User: The target is a nuclear transport factor 2 family protein from a Chloroflexota bacterium.

Target sequence: MAISTEDRMAIMDLLSRYNHAIDGGDTEAWLDCFTEDAVYEFPPDRRWEGIEQLREVAESRAANPDQPASRHWLNNVLIEGDDQEARVTSYVMLLRLSDCPRINHTGMYRHTLRKVDGAWKFAHRRMDQDR

Starting minibinder: SDDDVDEDEVLGHAEIKRRLKKLLREAAETGGSEEVVERMRKLARNIIKNQPSLLPVTDEELAAMSNDEVLELVRSLVSKIEFIENL

Expert: All structures and binding changes here come from a model's predictions for each mutant, not from measurements.

User: Does V10I make this a better binder?

Expert: No, it's predicted to be no different. Val10, in a binder loop, rests against target Pro65, and the slightly larger isoleucine does the same.

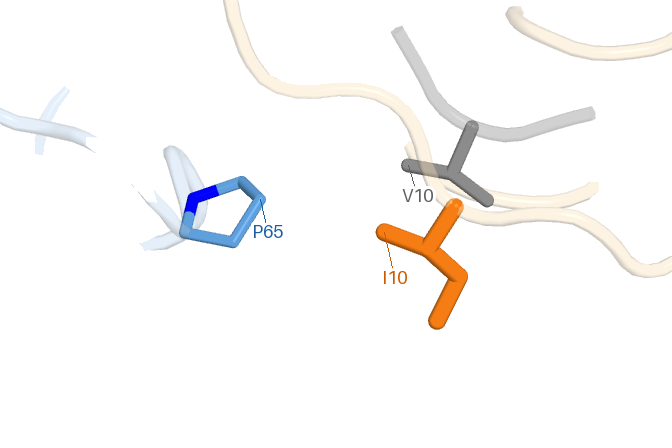
V10I beside target Pro65, with the old side chain gray, the new one orange and target residues blue. Each close-up shows one of several predicted models, with close polar atoms joined by dashes; the text follows the consensus of the predictions, so the two can differ.

User: Rate P56K: helps, hurts, or neutral?

Expert: Neutral, in the model. Binder loop residue Pro56 only grazes target Glu56. Lysine makes fuller contact, but forms no salt bridge despite the opposite charges.

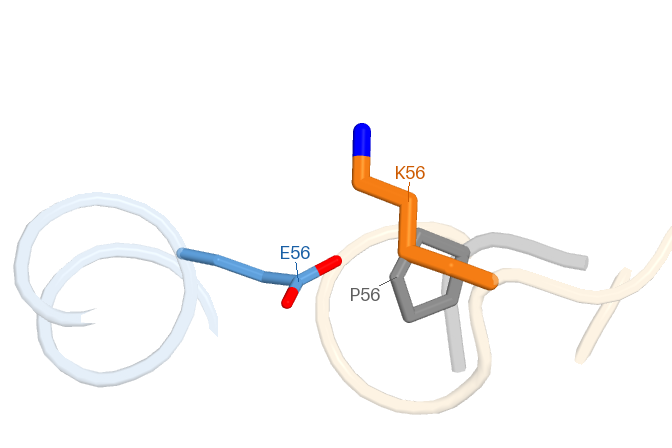
P56K with target Glu56.

User: Tell me what Q51Y does to affinity for the target.

Expert: Lowers it, by prediction. The binder's Gln51 sits in a loop, brushing target Pro65. With tyrosine, the model finds no reliable binding arrangement, so the cause is unclear.

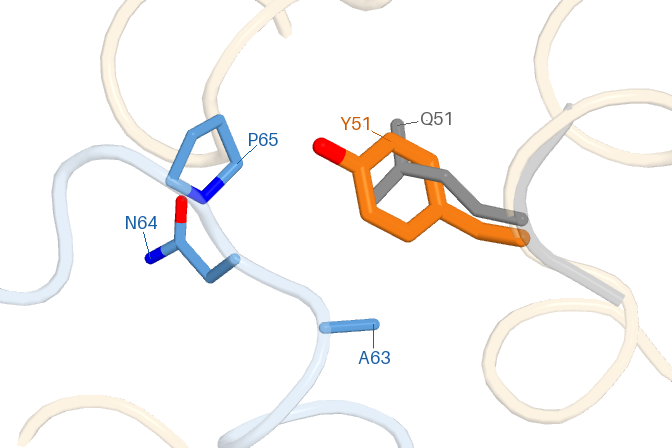
Q51Y with target Ala63, Asn64 and Pro65.

User: Does A14K improve binding?

Expert: No, predicted binding stays about level. In the binder's first helix, alanine and lysine alike only skim target Asp66, so the added charge finds no firm partner.

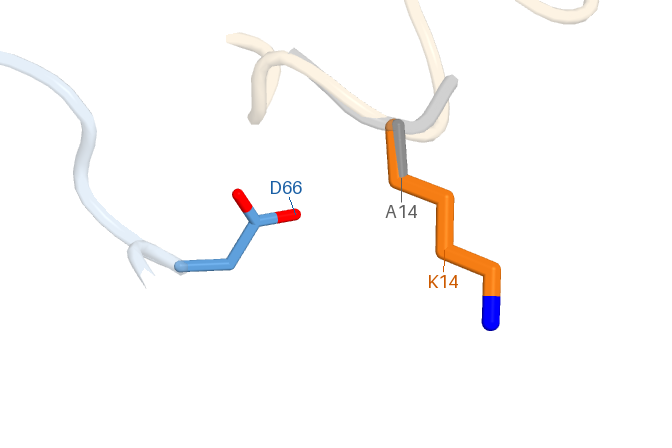
A14K with target Asp66.

User: Does S79T help, hurt, or neither?

Expert: Neither, as modelled. Ser79, in the binder's fourth helix, lightly touches target Arg46 and Trp48. Threonine settles against Arg46, and binder Ser76 gains a hydrogen bond to it. Possibly offsetting this, binder Lys80 loses target Trp48 and binder Asn86 loses target Phe42.

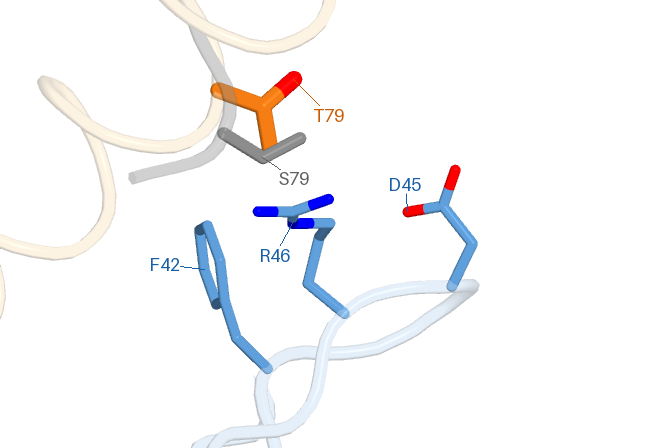
S79T with target Phe42, Asp45 and Arg46.

User: What does S79A do to affinity?

Expert: Raises it, the model predicts, so this mutant becomes the parent sequence. Alanine also nestles against target Arg46, while binder His13 loses a backbone hydrogen bond to target Asp66. Alanine favors helices more than serine or threonine does, which may explain its advantage.

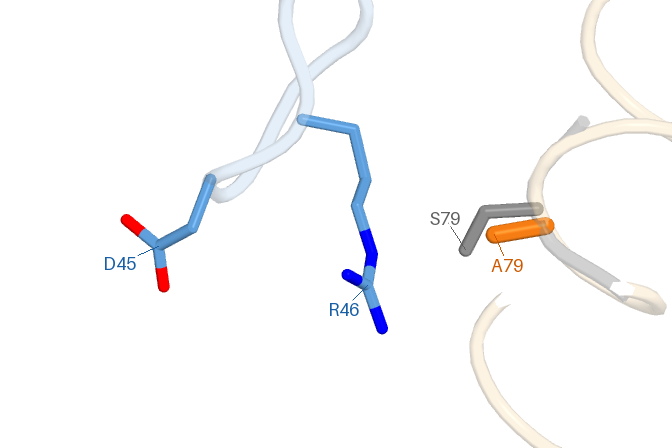
S79A with target Asp45 and Arg46.

User: Does K80H make a better binder?

Expert: No, a far worse one is predicted. In the parent sequence, Lys80 of the fourth helix forms a salt bridge with target Glu56. Histidine is shorter and mostly uncharged, so it probably cannot replace that pairing, and the model cannot place the mutant with confidence.

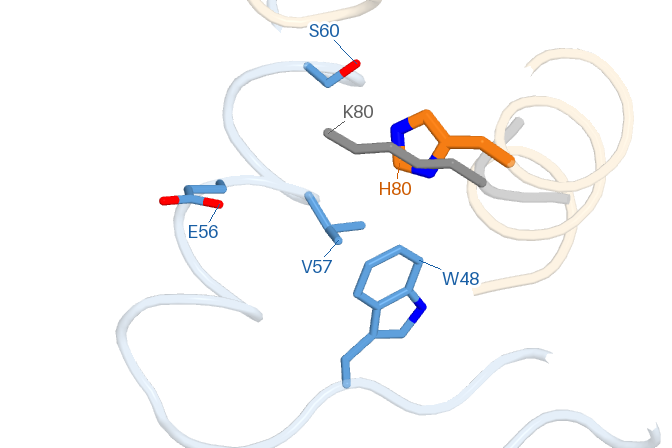
K80H with target Trp48, Glu56, Val57 and Ser60.

User: Rate A79V together with E82D.

Expert: The pair hurts predicted binding. Binder Val79 keeps alanine's contact with target Arg46 and adds Phe42, binder position 82 still just brushes Phe42, and binder Ile84 gains a backbone hydrogen bond to target Arg61. These contacts don't explain the decline. Both new residues suit helices less well, but neither swap can be singled out.

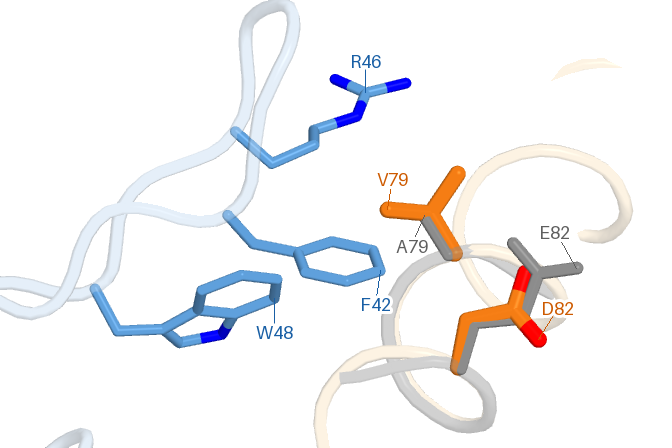
A79V and E82D with target Phe42, Arg46 and Trp48.

User: Tell me what E82K plus N86A does to affinity.

Expert: Raises it in the prediction, and both swaps join the parent sequence. Binder Glu82 hardly reaches target Phe42, whereas lysine forms a salt bridge with target Asp45. One helical turn along, Ala86 keeps asparagine's contact with Phe42 but gives up its hydrogen bonds to target His105 and Gln129. The new charge pair plausibly helps, though the swaps' effects can't be separated.

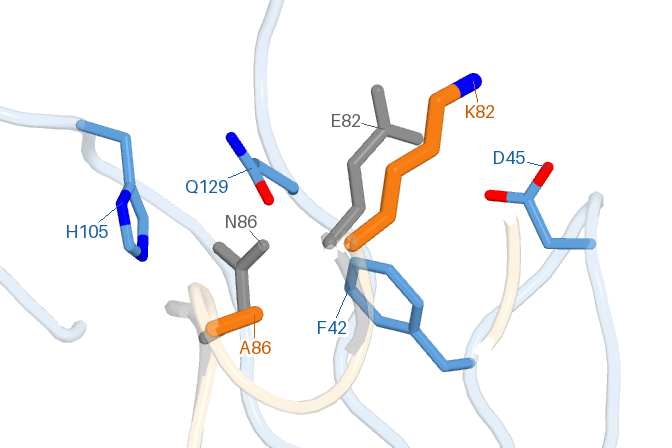
N86A and E82K with target Phe42, Asp45, His105 and Gln129.

User: Is the E61D mutant a better binder?

Expert: No, its computed binding is much the same. This position in the binder's third helix has no lasting contact with the target, whichever acidic residue it holds.

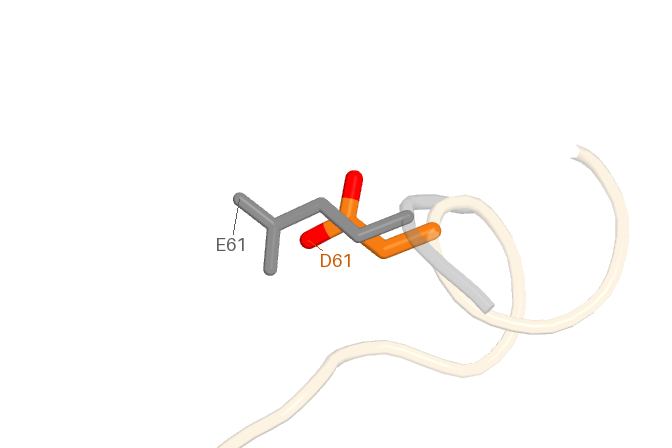
E61D, with no target residue close enough to draw.

User: Rate K80I: helps, hurts, or neutral?

Expert: Hurts badly, by prediction. Lysine's salt bridge to target Glu56 disappears, isoleucine lies against target Arg46 instead, and the binder shifts. Binder Val10 loses target Pro65, and binder Ser53 loses target Glu59 and Ser60. New contacts, including binder Phe83 with target Met127, evidently don't compensate. Together with histidine's result, this suggests that lysine's reach and charge help position the binder.

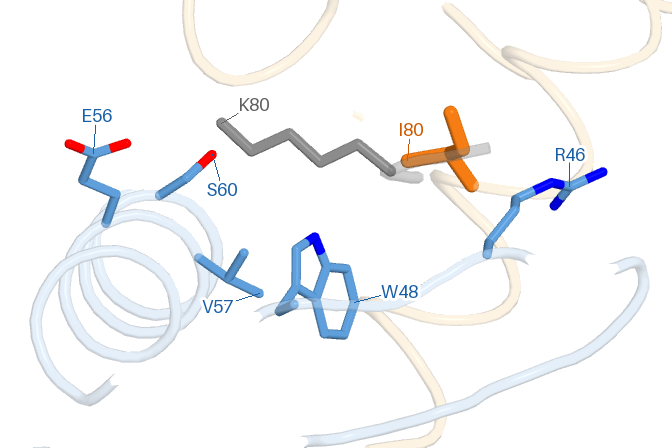
K80I with target Arg46, Trp48, Glu56, Val57 and Ser60.

User: What does E85R with A86G do to affinity?

Expert: Lowers it sharply in the model, leaving no dependable bound structure. In the parent sequence, binder Glu85 skims target Leu94 and His105, and binder Ala86 meets target Phe42. Reversing the charge could be responsible, as could glycine removing a methyl group and loosening the helix.

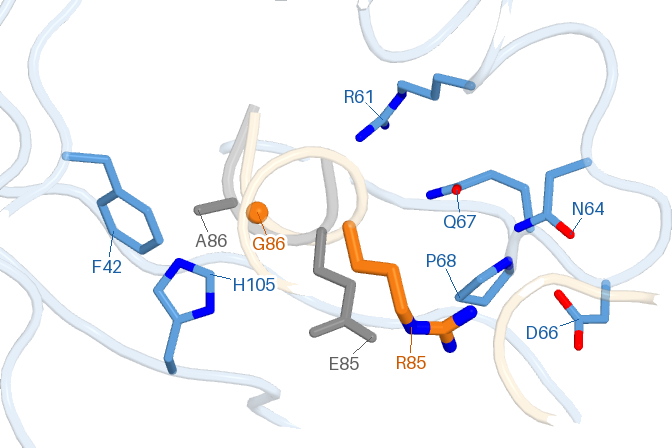
E85R and A86G with target Phe42, Arg61, Asn64, Asp66, Gln67, Pro68 and His105.

User: Does F83H make a better binder?

Expert: No, a worse one, as modelled. Phe83, in the binder's fourth helix, sits among target Tyr40, Phe42, Trp48 and Val57. Histidine keeps Phe42 and Trp48, adds Arg46 and hydrogen-bonds to Asp45, but loses Tyr40 and Val57. The smaller, polar ring seems to fill this hydrophobic pocket less well.

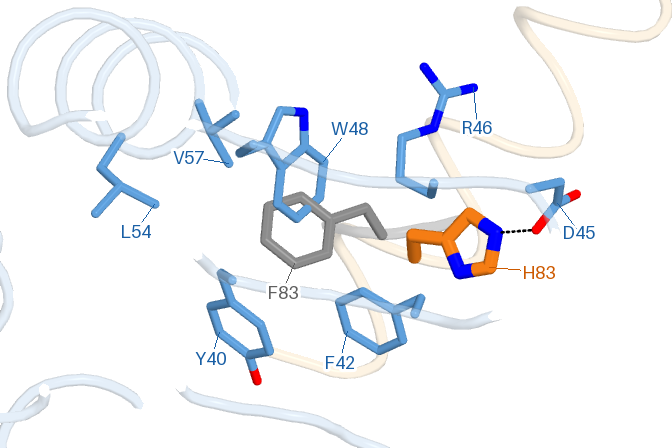
F83H with target Tyr40, Phe42, Asp45, Arg46, Trp48, Leu54 and Val57.

User: Does A86I help, hurt, or neither?

Expert: It helps predicted binding, and this mutant is now the parent sequence. Binder Ala86 reaches only target Phe42, while isoleucine also engages Tyr40, His105 and Met127. Its branched hydrocarbon probably fills space that alanine leaves open against these rings and the methionine.

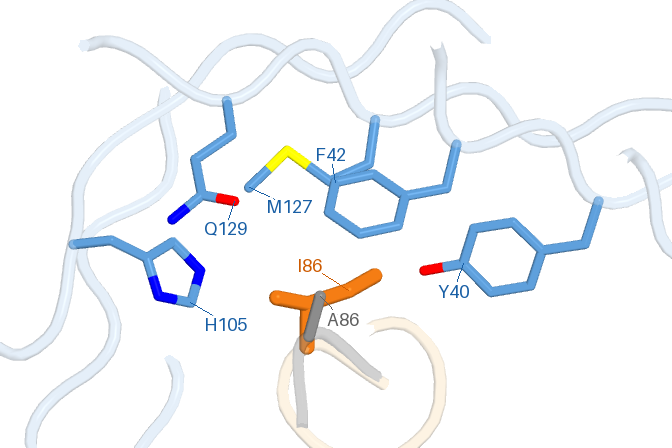
A86I with target Tyr40, Phe42, His105, Met127 and Gln129.

User: Tell me what Q51H does to affinity.

Expert: Lowers the computed affinity. Binder Gln51 grazes target Ala63, Asn64 and Pro65, and histidine grazes only Pro65. Binder Val10 and Ile84 lose target Pro65 and Ser60 respectively, though binder His13 and Ser53 gain contacts. As with tyrosine, a ring may fit here less easily than flexible glutamine, but such light contacts leave that uncertain.

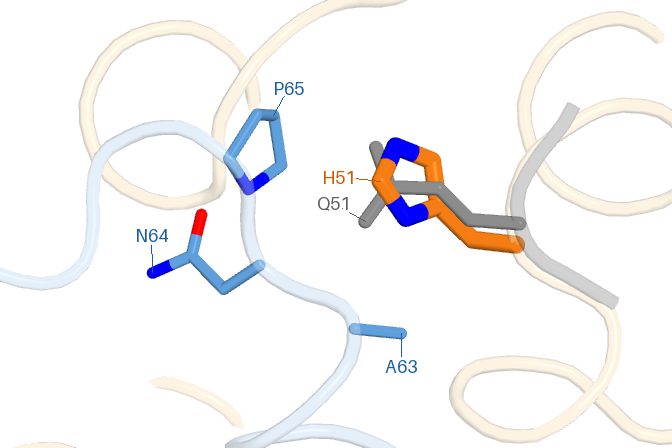
Q51H with target Ala63, Asn64 and Pro65.

User: Does I86Y improve the binder?

Expert: No, it's predicted to bind far worse. Tyrosine keeps target Phe42 and His105 and hydrogen-bonds to Gln129, but loses isoleucine's contacts with Tyr40 and Met127. Binder Ile84 also leaves target Ser60. The long, flat side chain probably doesn't fit the hollow that isoleucine occupies.

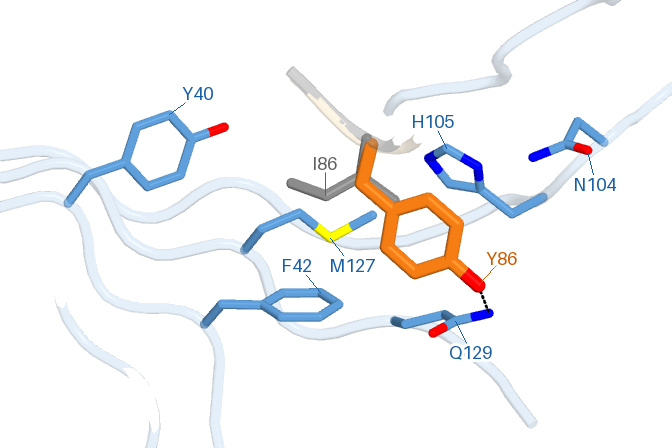
I86Y with target Tyr40, Phe42, Asn104, His105, Met127 and Gln129.

User: Rate I86P: helps, hurts, or neutral?

Expert: Hurts greatly, in the prediction. Isoleucine's fit against target Tyr40, Phe42, His105 and Met127 gives way to a complex the model cannot settle on. Proline lacks a backbone amide hydrogen and may distort the end of the binder's helix.

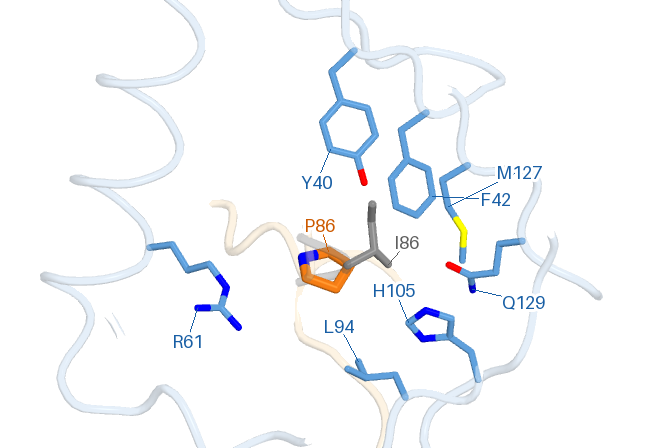
I86P with target Tyr40, Phe42, Arg61, Leu94, His105, Met127 and Gln129.

User: What does Q51N with I86S do to affinity?

Expert: Lowers it, the model predicts. Binder Asn51 retains only a faint contact with target Pro65, and binder Ser86 keeps only target Phe42 from isoleucine's pocket. Binder Ser53 and Leu87 also lose target Glu59 and Val57 respectively. A small, polar serine likely underfills the pocket, but either swap could contribute.

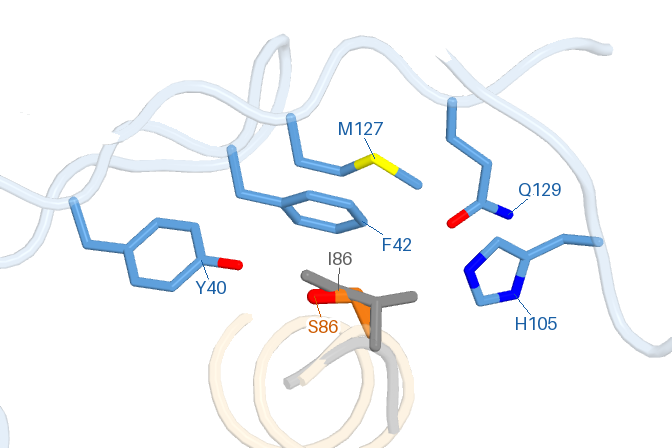
I86S with target Tyr40, Phe42, His105, Met127 and Gln129.

User: Does F83I make a better binder?

Expert: No, a worse one is expected. Like histidine, isoleucine touches target Phe42, Arg46 and Trp48 but misses Tyr40 and Val57. Among other rearrangements, binder Lys80 loses its salt bridge to target Glu56. Hydrophobicity alone seems insufficient here without phenylalanine's size and shape.

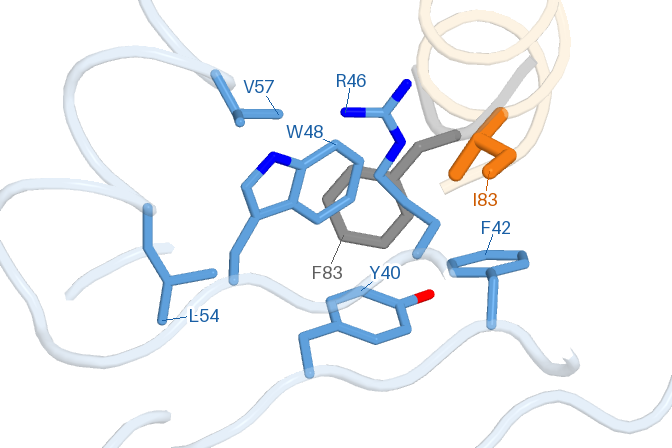
F83I with target Tyr40, Phe42, Arg46, Trp48, Leu54 and Val57.

User: Which design is best overall, and what does this target want?

Expert: The best carries S79A, E82K and N86I, the last by way of alanine. It is predicted to bind far better than the starting design, with a confidently modelled interface.

Final sequence: SDDDVDEDEVLGHAEIKRRLKKLLREAAETGGSEEVVERMRKLARNIIKNQPSLLPVTDEELAAMSNDEVLELVRSLVAKIKFIEIL

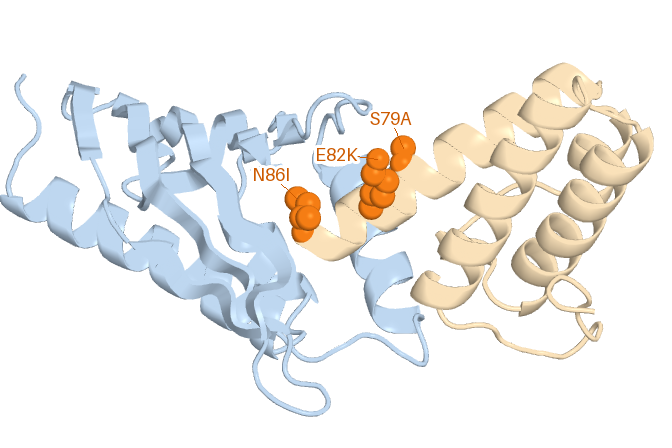
The final complex, with the target pale blue, the binder pale orange and side chains that differ from the start as orange spheres.

The predictions favor a hydrophobic core at the end of the binder's fourth helix. Phe83 supplies a large nonpolar ring for target Tyr40, Phe42, Trp48 and Val57, and Ile86 a medium, branched side chain for target Tyr40, Phe42, His105 and Met127. Binder Leu87, never varied, contacts target Ile22, Trp30, Tyr40 and Val57, with backbone hydrogen bonds to Tyr18 and His72.

Beside that core, they favor binder Lys80 paired with target Glu56 and a small alanine at binder position 79. Binder Lys82 pairs with target Asp45, though its benefit is not isolated. Glutamine is best kept at binder position 51, while the swaps at 10, 14, 56 and 61 make little predicted difference.

In the binder, the predictions argue against replacing Lys80, against a ring at 51, and against tyrosine or proline at 86. They also disfavor trading hydrophobic fit for a hydrogen bond, as His83 and Tyr86 both do.